# Fitting a helical minibinder to the loops and helices of a DUF6966 protein

This site asks a binder to cover small nonpolar patches while accommodating the charged groups beside them. The target, a DUF6966 domain-containing protein, presents methionine, valine and histidine on loops, with aspartates on the neighboring helices. Burying nonpolar surface generally pays, but stripping water from a charge is costly unless a partner compensates.

Target sequence: MDAATSLEQSLRELNALLTSVGETYWAQWAARAAARIAAGGDAGDVRGVFGGMGSFSDLVIHPANGHAITDDQVAAVNRQLDELRQRIYAESQAV

Starting minibinder, 65 residues: SDEEVEKIIDLLAIIIEKADELELLVILLEIALELAGKAEKEKHRKKFQALAKKAYRKIEQAEAQ

Computed backbone of the complex, before any changes:
């Protein structure tokens, strides 16, 4: 599987996770990014969301942030998000 | 006002940096997230969001030990 196909799949997994917890802004971004990669676009915009204060890297999934999870789900969901962030950033380097 | 919000950001940053008890860090995380949601300006929302992330990472570190 080439890098662009892997990145697209990872972005769609991210969209699914974020949609499931009610994180609308970043879910919609993930869907648009996946479509851009599927259409042959580069990953510059994907890499760009990892930088800066308050960026995608600073997103915490939490009921206090309006997310549709319970307190006991916070650790597991954020571990999934961290894994996806690490994978997406790595895959984006080859696109 | 912007000045009052910036003072709150500065104070919260100091408190989060010095906090090492799990119970306090959980409260600080929740406060930072609520303040991010109430912030009128994007620059302040981003700063509160960064503070929330710092508190969350400290919680992870405390739970890993």
């Amino acid at each position: 599987m080439d890098a662009a196909t892997s990145l697209e799949q990872s972005l769609r997994e991210l969209n699914a996770l974020l949609t499931s917890v009610g994180e609308t802004y970043w879910a919609q971004w993930a869907a648009r990014a996946a479509a851009r990669i599927a259409a042959g676009g580069d990953a510059g915009d994907v890499r760009g969301v990892f930088g800066g204060m308050g960026s995608f890297s600073d997103l915490v999934i939490h009921p206090a942030n309006g997310h549709a999870i319970t307190d006991d789900q916070v650790a597991a969901v954020n571990r999934q998000l961290d894994e996806l962030r690490q994978r997406i950033y790595a895959e984006s380097q080859a696109v | 006002s912007d000045e009052e919000v910036e003072k709150i950001i500065d104070l919260l940053a100091i408190i989060i940096e010095k906090a090492d008890e799990l119970e306090l860090l959980v409260i600080l995380l929740e406060i930072a997230l609520e303040l991010a949601g109430k912030a009128e300006k994007e620059k302040h929302r981003k700063k509160f969001q960064a503070l929330a992330k710092k508190a969350y990472r400290k919680i992870e570190q405390a739970e890993a030990q």

All structures and binding outcomes here are computational estimates, and none has been measured. Each mutant is compared with the parent sequence, meaning the best design up to that point. Swaps always refer to the binder, which faces the target with helices 2 and 3.

## 1. E30H

With E30H, predicted binding to the target drops. The original glutamate on helix 2 rests against target loop residues H62 and A64, and histidine touches the same pair. The contacts therefore don't explain the loss, and the parent sequence keeps E30.

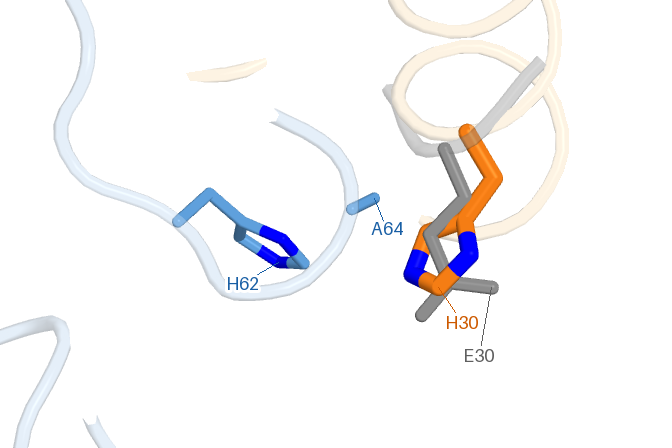
E30H beside target H62 and A64, with the old side chain in gray, the new one in orange and target residues in blue. Only one of the repeated predictions is pictured each time, with dashes for its possible hydrogen bonds; the text follows the consensus of the predictions, so the two can differ.

## 2. K46E and A50K

Introduced together, K46E and A50K severely impair predicted binding. Both sit on helix 3, where K46 lies against target M53 and G54, and A50 meets that same methionine. The mutant cannot be placed reliably on the target. Reversing a charge could be responsible, as could crowding a long lysine into an alanine's space, but the pair doesn't separate these possibilities.

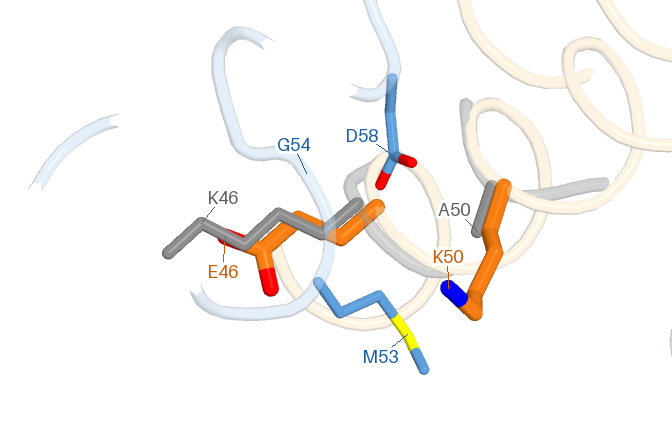
K46E and A50K with target M53, G54 and D58.

## 3. L33E

The binder with L33E is predicted to fall far short of the parent sequence. L33, on helix 2, nestles against target H62, A64 and N65, whereas the glutamate version has no dependable bound structure. Leucine probably shields this loop from water, and a carboxylate would be expensive to bury in its place.

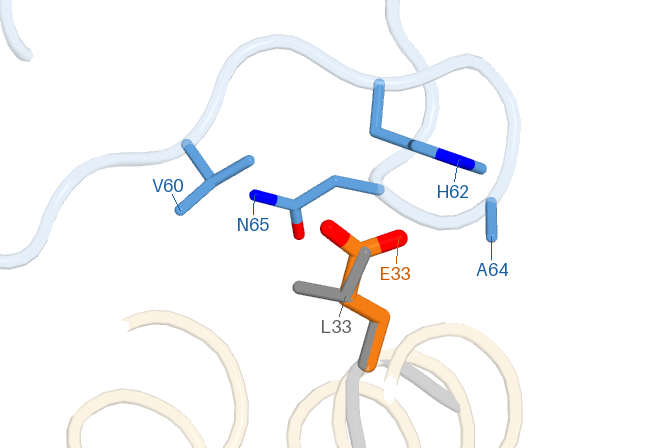
L33E overlaid on the parent's pose, near target V60, H62, A64 and N65.

## 4. K53E

Given K53E, modelled binding drops sharply. The helix 3 lysine hydrogen-bonds to the backbone of target S57 and lies along target D58 and V60, though it also approaches the positive target R85. Glutamate might seem a better neighbor for that arginine, yet no convincing complex emerges. It cannot donate the hydrogen bond, and it is probably repelled by target D58.

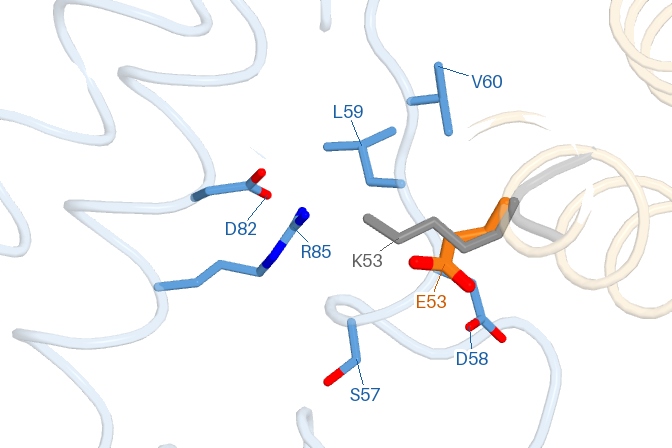
K53E among target S57, D58, V60, D82 and R85.

## 5. K53R and Y56W

Putting K53R and Y56W into the binder greatly weakens predicted binding. Y56, a turn along helix 3 from K53, normally sits against target V60, V74 and N78. Both swaps keep the general chemistry while adding bulk, so a poor steric fit is plausible. With no trustworthy placement of the mutant, neither can be singled out.

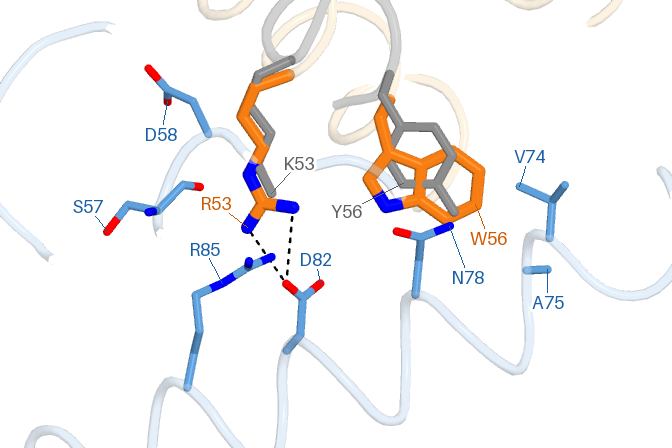
K53R and Y56W with target S57, D58, V74, N78 and D82.

## 6. E30R

The binder with E30R is predicted to outbind the parent sequence. Arginine keeps the contact with target A64, gives up target H62 and forms a salt bridge with target D71. Its reach and positive charge likely matter, since the shorter, mostly neutral histidine makes no such bridge. E30R is carried forward.

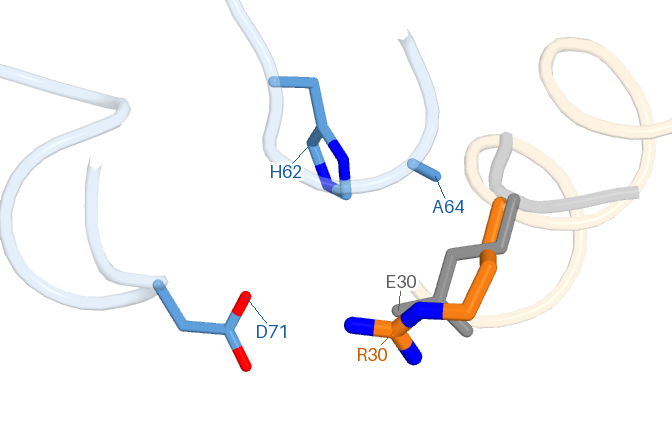
E30R with target H62, A64 and D71.

## 7. Q49M and K53A

With Q49M and K53A on helix 3, computed binding rises. In the parent, Q49 rests on target D58 and hydrogen-bonds to its backbone, while methionine only grazes target G54, D58, L59 and N65.

Shortening K53 to alanine keeps the contact with target D58 but loses the one with target V60, along with the hydrogen bond to target S57 and the salt bridge this parent makes to target D82. Binder R57 also loses its bridge to D82. In exchange, neither position now holds a positive charge near target R85. That relief, plus a lower cost of removing water, may outweigh the lost bonds. Both swaps join the parent sequence.

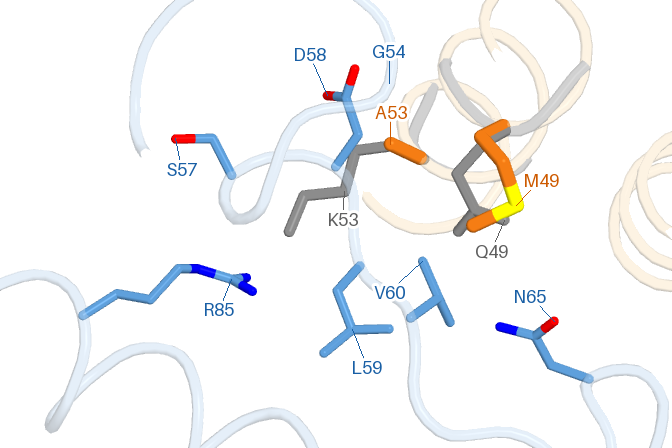
Q49M and K53A with target G54, S57, D58, V60, N65 and R85.

## 8. A53K

Restoring lysine through A53K impairs predicted binding. Binder K53 and R57 both regain salt bridges to target D82, and both again sit close to target R85. Because M49 stays in place, this comparison isolates position 53 and favors alanine in this background. The bridges apparently fail to pay for the repulsion and desolvation that accompany them, and A53 stays.

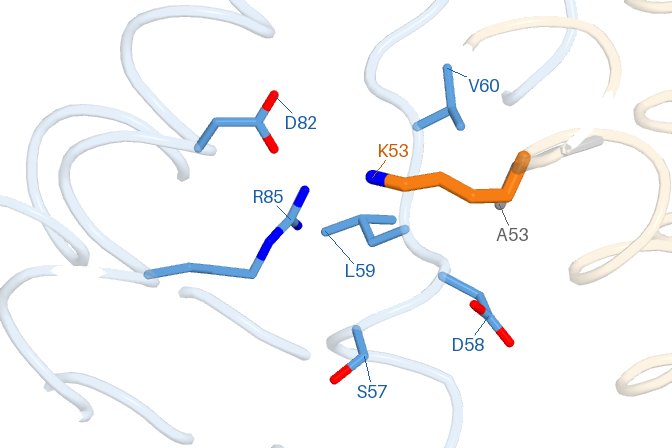
A53K with target D58, V60, D82 and R85.

## 9. L33M and M49I

The binder with L33M and M49I is expected to underperform the parent sequence by a wide margin. M33 retains target H62, A64 and N65 and adds target V60, while I49 settles against target G54 and D58 more firmly than methionine does. These contacts don't account for the loss, a reminder that touching more of the target need not make a better design.

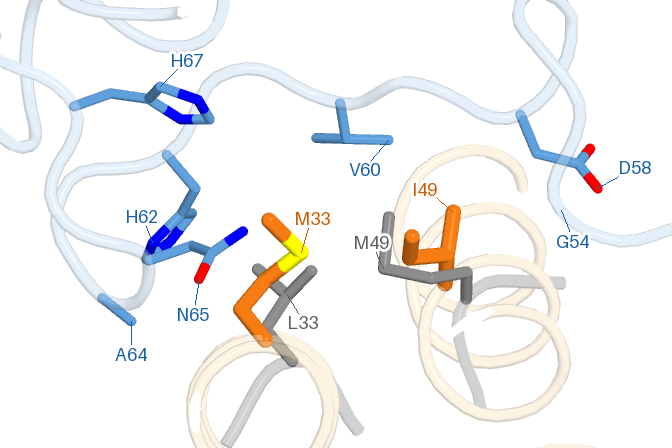
L33M and M49I with target G54, D58, V60, H62, A64 and N65.

## 10. R30V and A52D

Predicted binding falls steeply with R30V and A52D, and the bound arrangement becomes uncertain. Valine cannot reproduce the salt bridge from R30 to target D71. On helix 3, A52 just brushes target V60, so aspartate would put a charge near a nonpolar side chain. Either swap could do the damage.

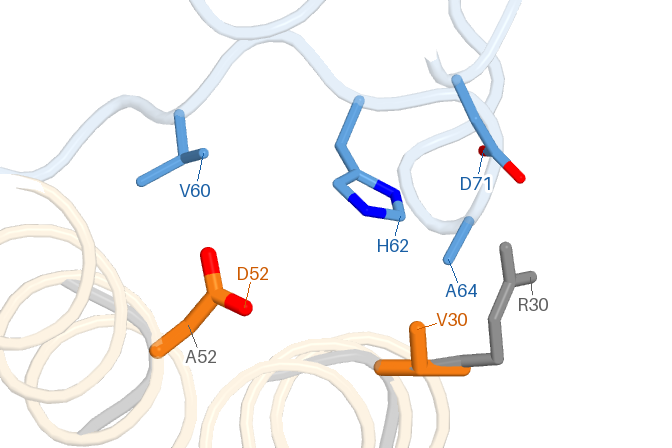
R30V and A52D overlaid on the parent's pose, with target V60, H62, A64 and D71.

## 11. R30T and Y56R

Once introduced, R30T and Y56R strongly impair modelled binding. Threonine lacks the length and charge that pair R30 with target D71, and arginine replaces the aromatic ring lying against target V60, V74 and N78. No reliable complex results. Losing the cover over those valines may hurt, though its effect is entangled with the swap at binder position 30.

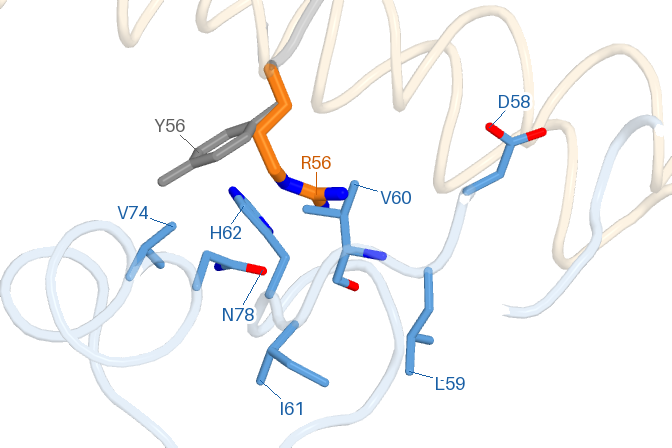
Y56R superimposed on the parent's pose, near target V60, H62, V74 and N78.

## 12. A53L and Y56F

The binder with A53L and Y56F trails the parent sequence badly in predicted binding, and its position on the target is unresolved. Leucine adds bulk where A53 meets target D58. Phenylalanine keeps the ring of Y56 but removes its hydroxyl, which may suit a patch that includes the polar target N78. The paired swap cannot establish that the hydroxyl is needed.

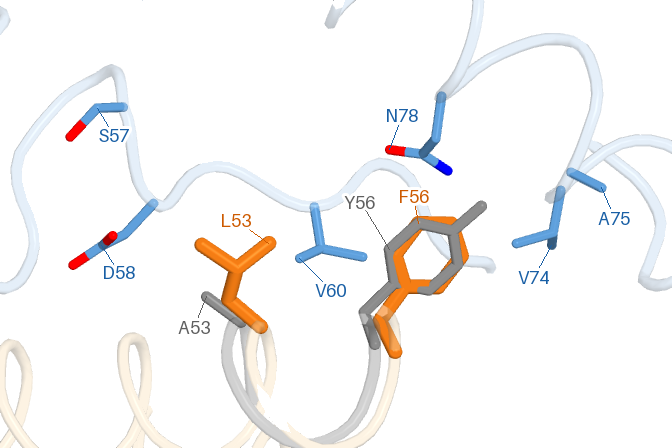
A53L and Y56F with target D58, V60, V74 and N78.

## 13. L33I and Y56L

Given L33I and Y56L, computed binding drops. I33 touches the same target loop residues as leucine, while L56 holds on to target V60 and N78 but loses target V74. Elsewhere, binder K46 picks up target M53 and binder M49 picks up target V60, without making up the difference. The shorter reach at position 56 is a plausible cause, although isoleucine's different branching may contribute.

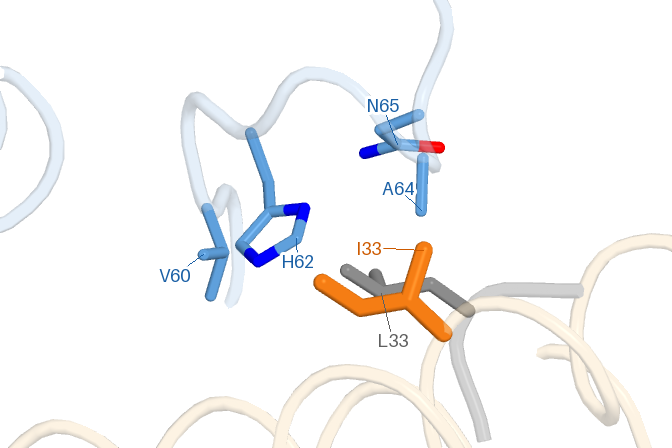
L33I with target V60, H62, A64 and N65.

## 14. L33D

On its own, L33D severely impairs predicted binding. A short, charged side chain replaces the leucine that covers target H62, A64 and N65, and the binder no longer finds a well-defined position. This echoes L33E and strengthens the inference that the loop needs a nonpolar partner. Aspartate is also a poor helix former.

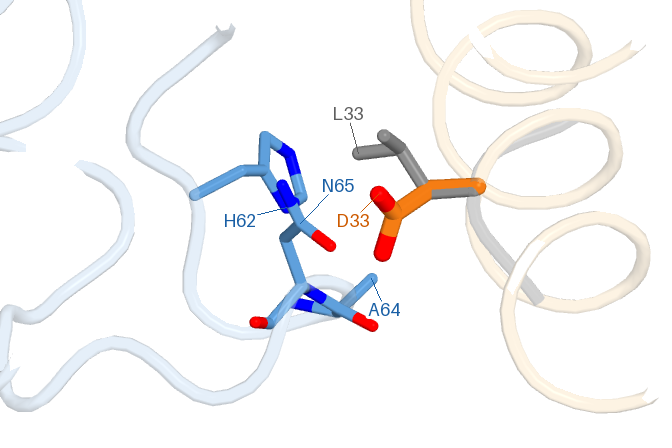
L33D overlaid on the parent's pose, beside target H62, A64 and N65.

## 15. L33Y and A52T

The binder with L33Y and A52T is predicted to bind far less well than the parent sequence. Tyrosine may be too large for the space L33 occupies against target H62, A64 and N65. Threonine adds a branched, less helix-friendly side chain where A52 skims target V60. There is no credible bound structure against which to check either idea.

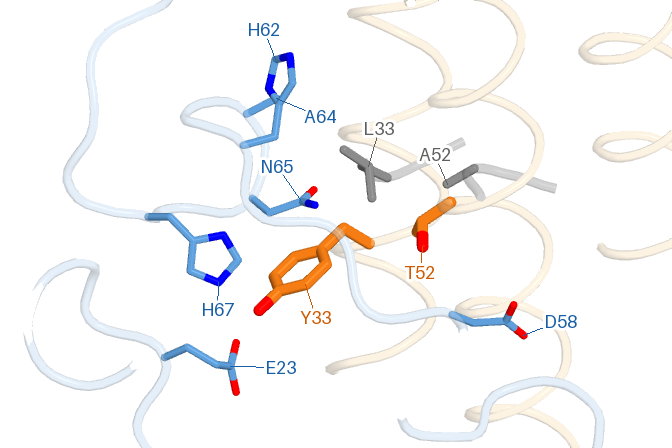
L33Y and A52T with target E23, D58, H62, A64, N65 and H67.

## 16. L33E and K46E

With L33E and K46E, modelled binding plunges and no clear docking arrangement remains. The swaps put acids where L33 meets the loop around target H62 and where K46 meets target G54. L33E alone is very damaging in the starting design, so this mutant says little about K46E.

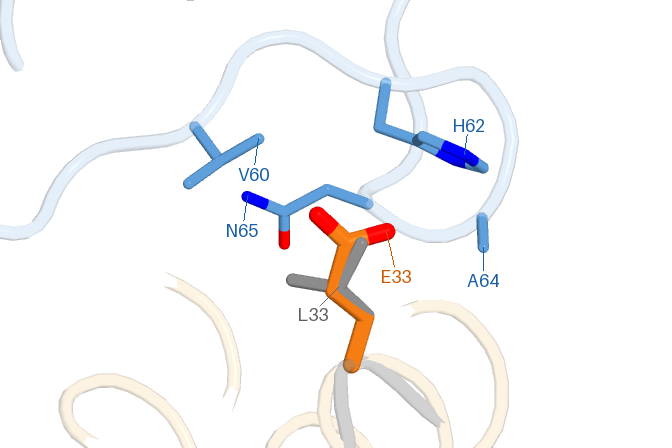
L33E superimposed on the parent's pose, with target V60, H62, A64 and N65.

## 17. K46R

Introducing K46R weakens predicted binding. In this parent the lysine leans on target G54. Arginine keeps that contact, reaches target M53 and hydrogen-bonds to its backbone. The new contacts look favorable and leave the decline unexplained, and the parent sequence retains K46.

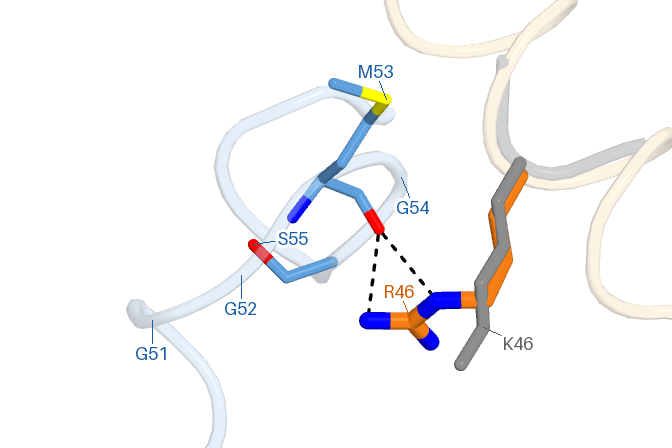
K46R beside target G51, G52, M53, G54 and S55.

## 18. L29Q and A50K

The binder with L29Q and A50K is computed to lag far behind the parent sequence, with no settled binding mode. Glutamine puts a polar amide where L29, on helix 2, touches target H62. Lysine puts a long, charged chain where A50 touches target M53. A50K also appears in mutant 2, which makes it suspect, but neither case isolates it.

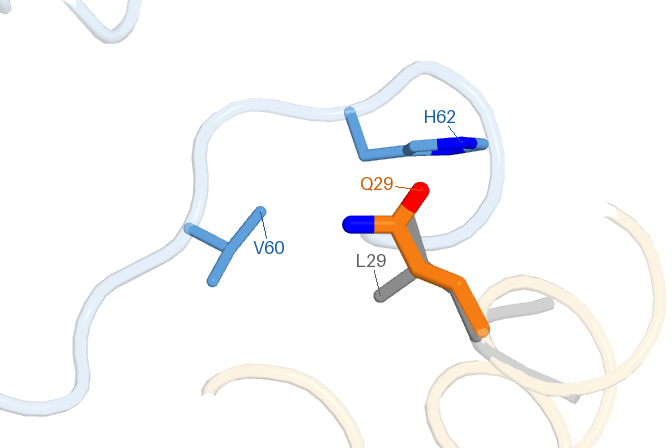
L29Q with target V60 and H62.

## 19. V26E and A50H

Given V26E and A50H, predicted binding rises. Position 26, on helix 2, makes no lasting target contact as either valine or glutamate. H50 preserves alanine's contact with target M53 and extends to target D58, resting against it and forming a hydrogen bond.

Histidine seems well suited here, with a flat ring for the methionine and an NH for the aspartate. It is the more visible explanation, but an indirect contribution from V26E cannot be excluded. Both swaps are kept.

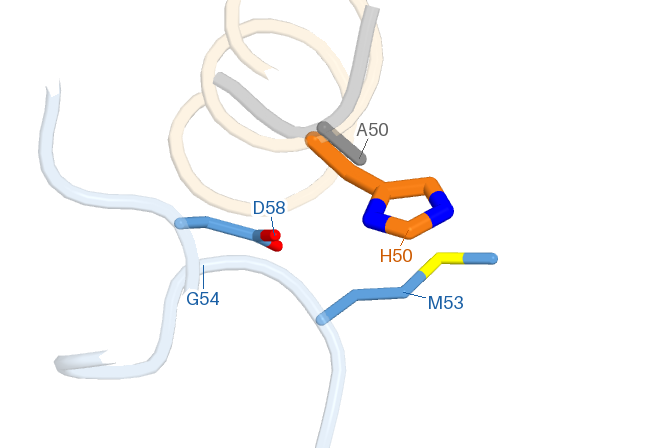
A50H with target M53, G54 and D58.

## The best design and what the target wants

Mutant 19 is the best overall, with predicted binding far better than the start's and a confidently modelled interface. It carries V26E, E30R, Q49M, A50H and K53A.

Final sequence: SDEEVEKIIDLLAIIIEKADELELLEILLRIALELAGKAEKEKHRKKFMHLAAKAYRKIEQAEAQ

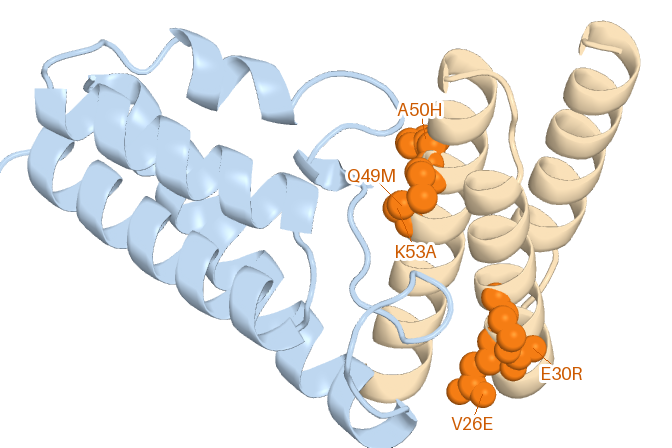
The final complex, with the target in pale blue, the binder in pale orange and side chains that differ from the start as orange spheres.

On helix 2, the predictions favor leucine at position 33 against target H62, A64 and N65, supported by L29 against H62. Arginine is preferred to glutamate or histidine at position 30, although its salt bridge to target D71 is not among the final design's steady contacts.

On helix 3, they favor K46 against target M53 and G54, H50 spanning target M53 and D58, a small alanine at position 53 beside target D58, and Y56 across target V60, V74 and N78. The evidence for L29, H50 and Y56 comes only from paired swaps, so those preferences are less certain. Binder E60 remains near the like-charged target D82, and no mutant tests it.

The clearest things to avoid are acids at binder position 33 and glutamate at 53. Lysine at 50 and replacements for Y56 also look risky. Overall, the predictions favor modest nonpolar side chains over the loop around target H62, and polar groups that reach a partner without bringing a like charge close.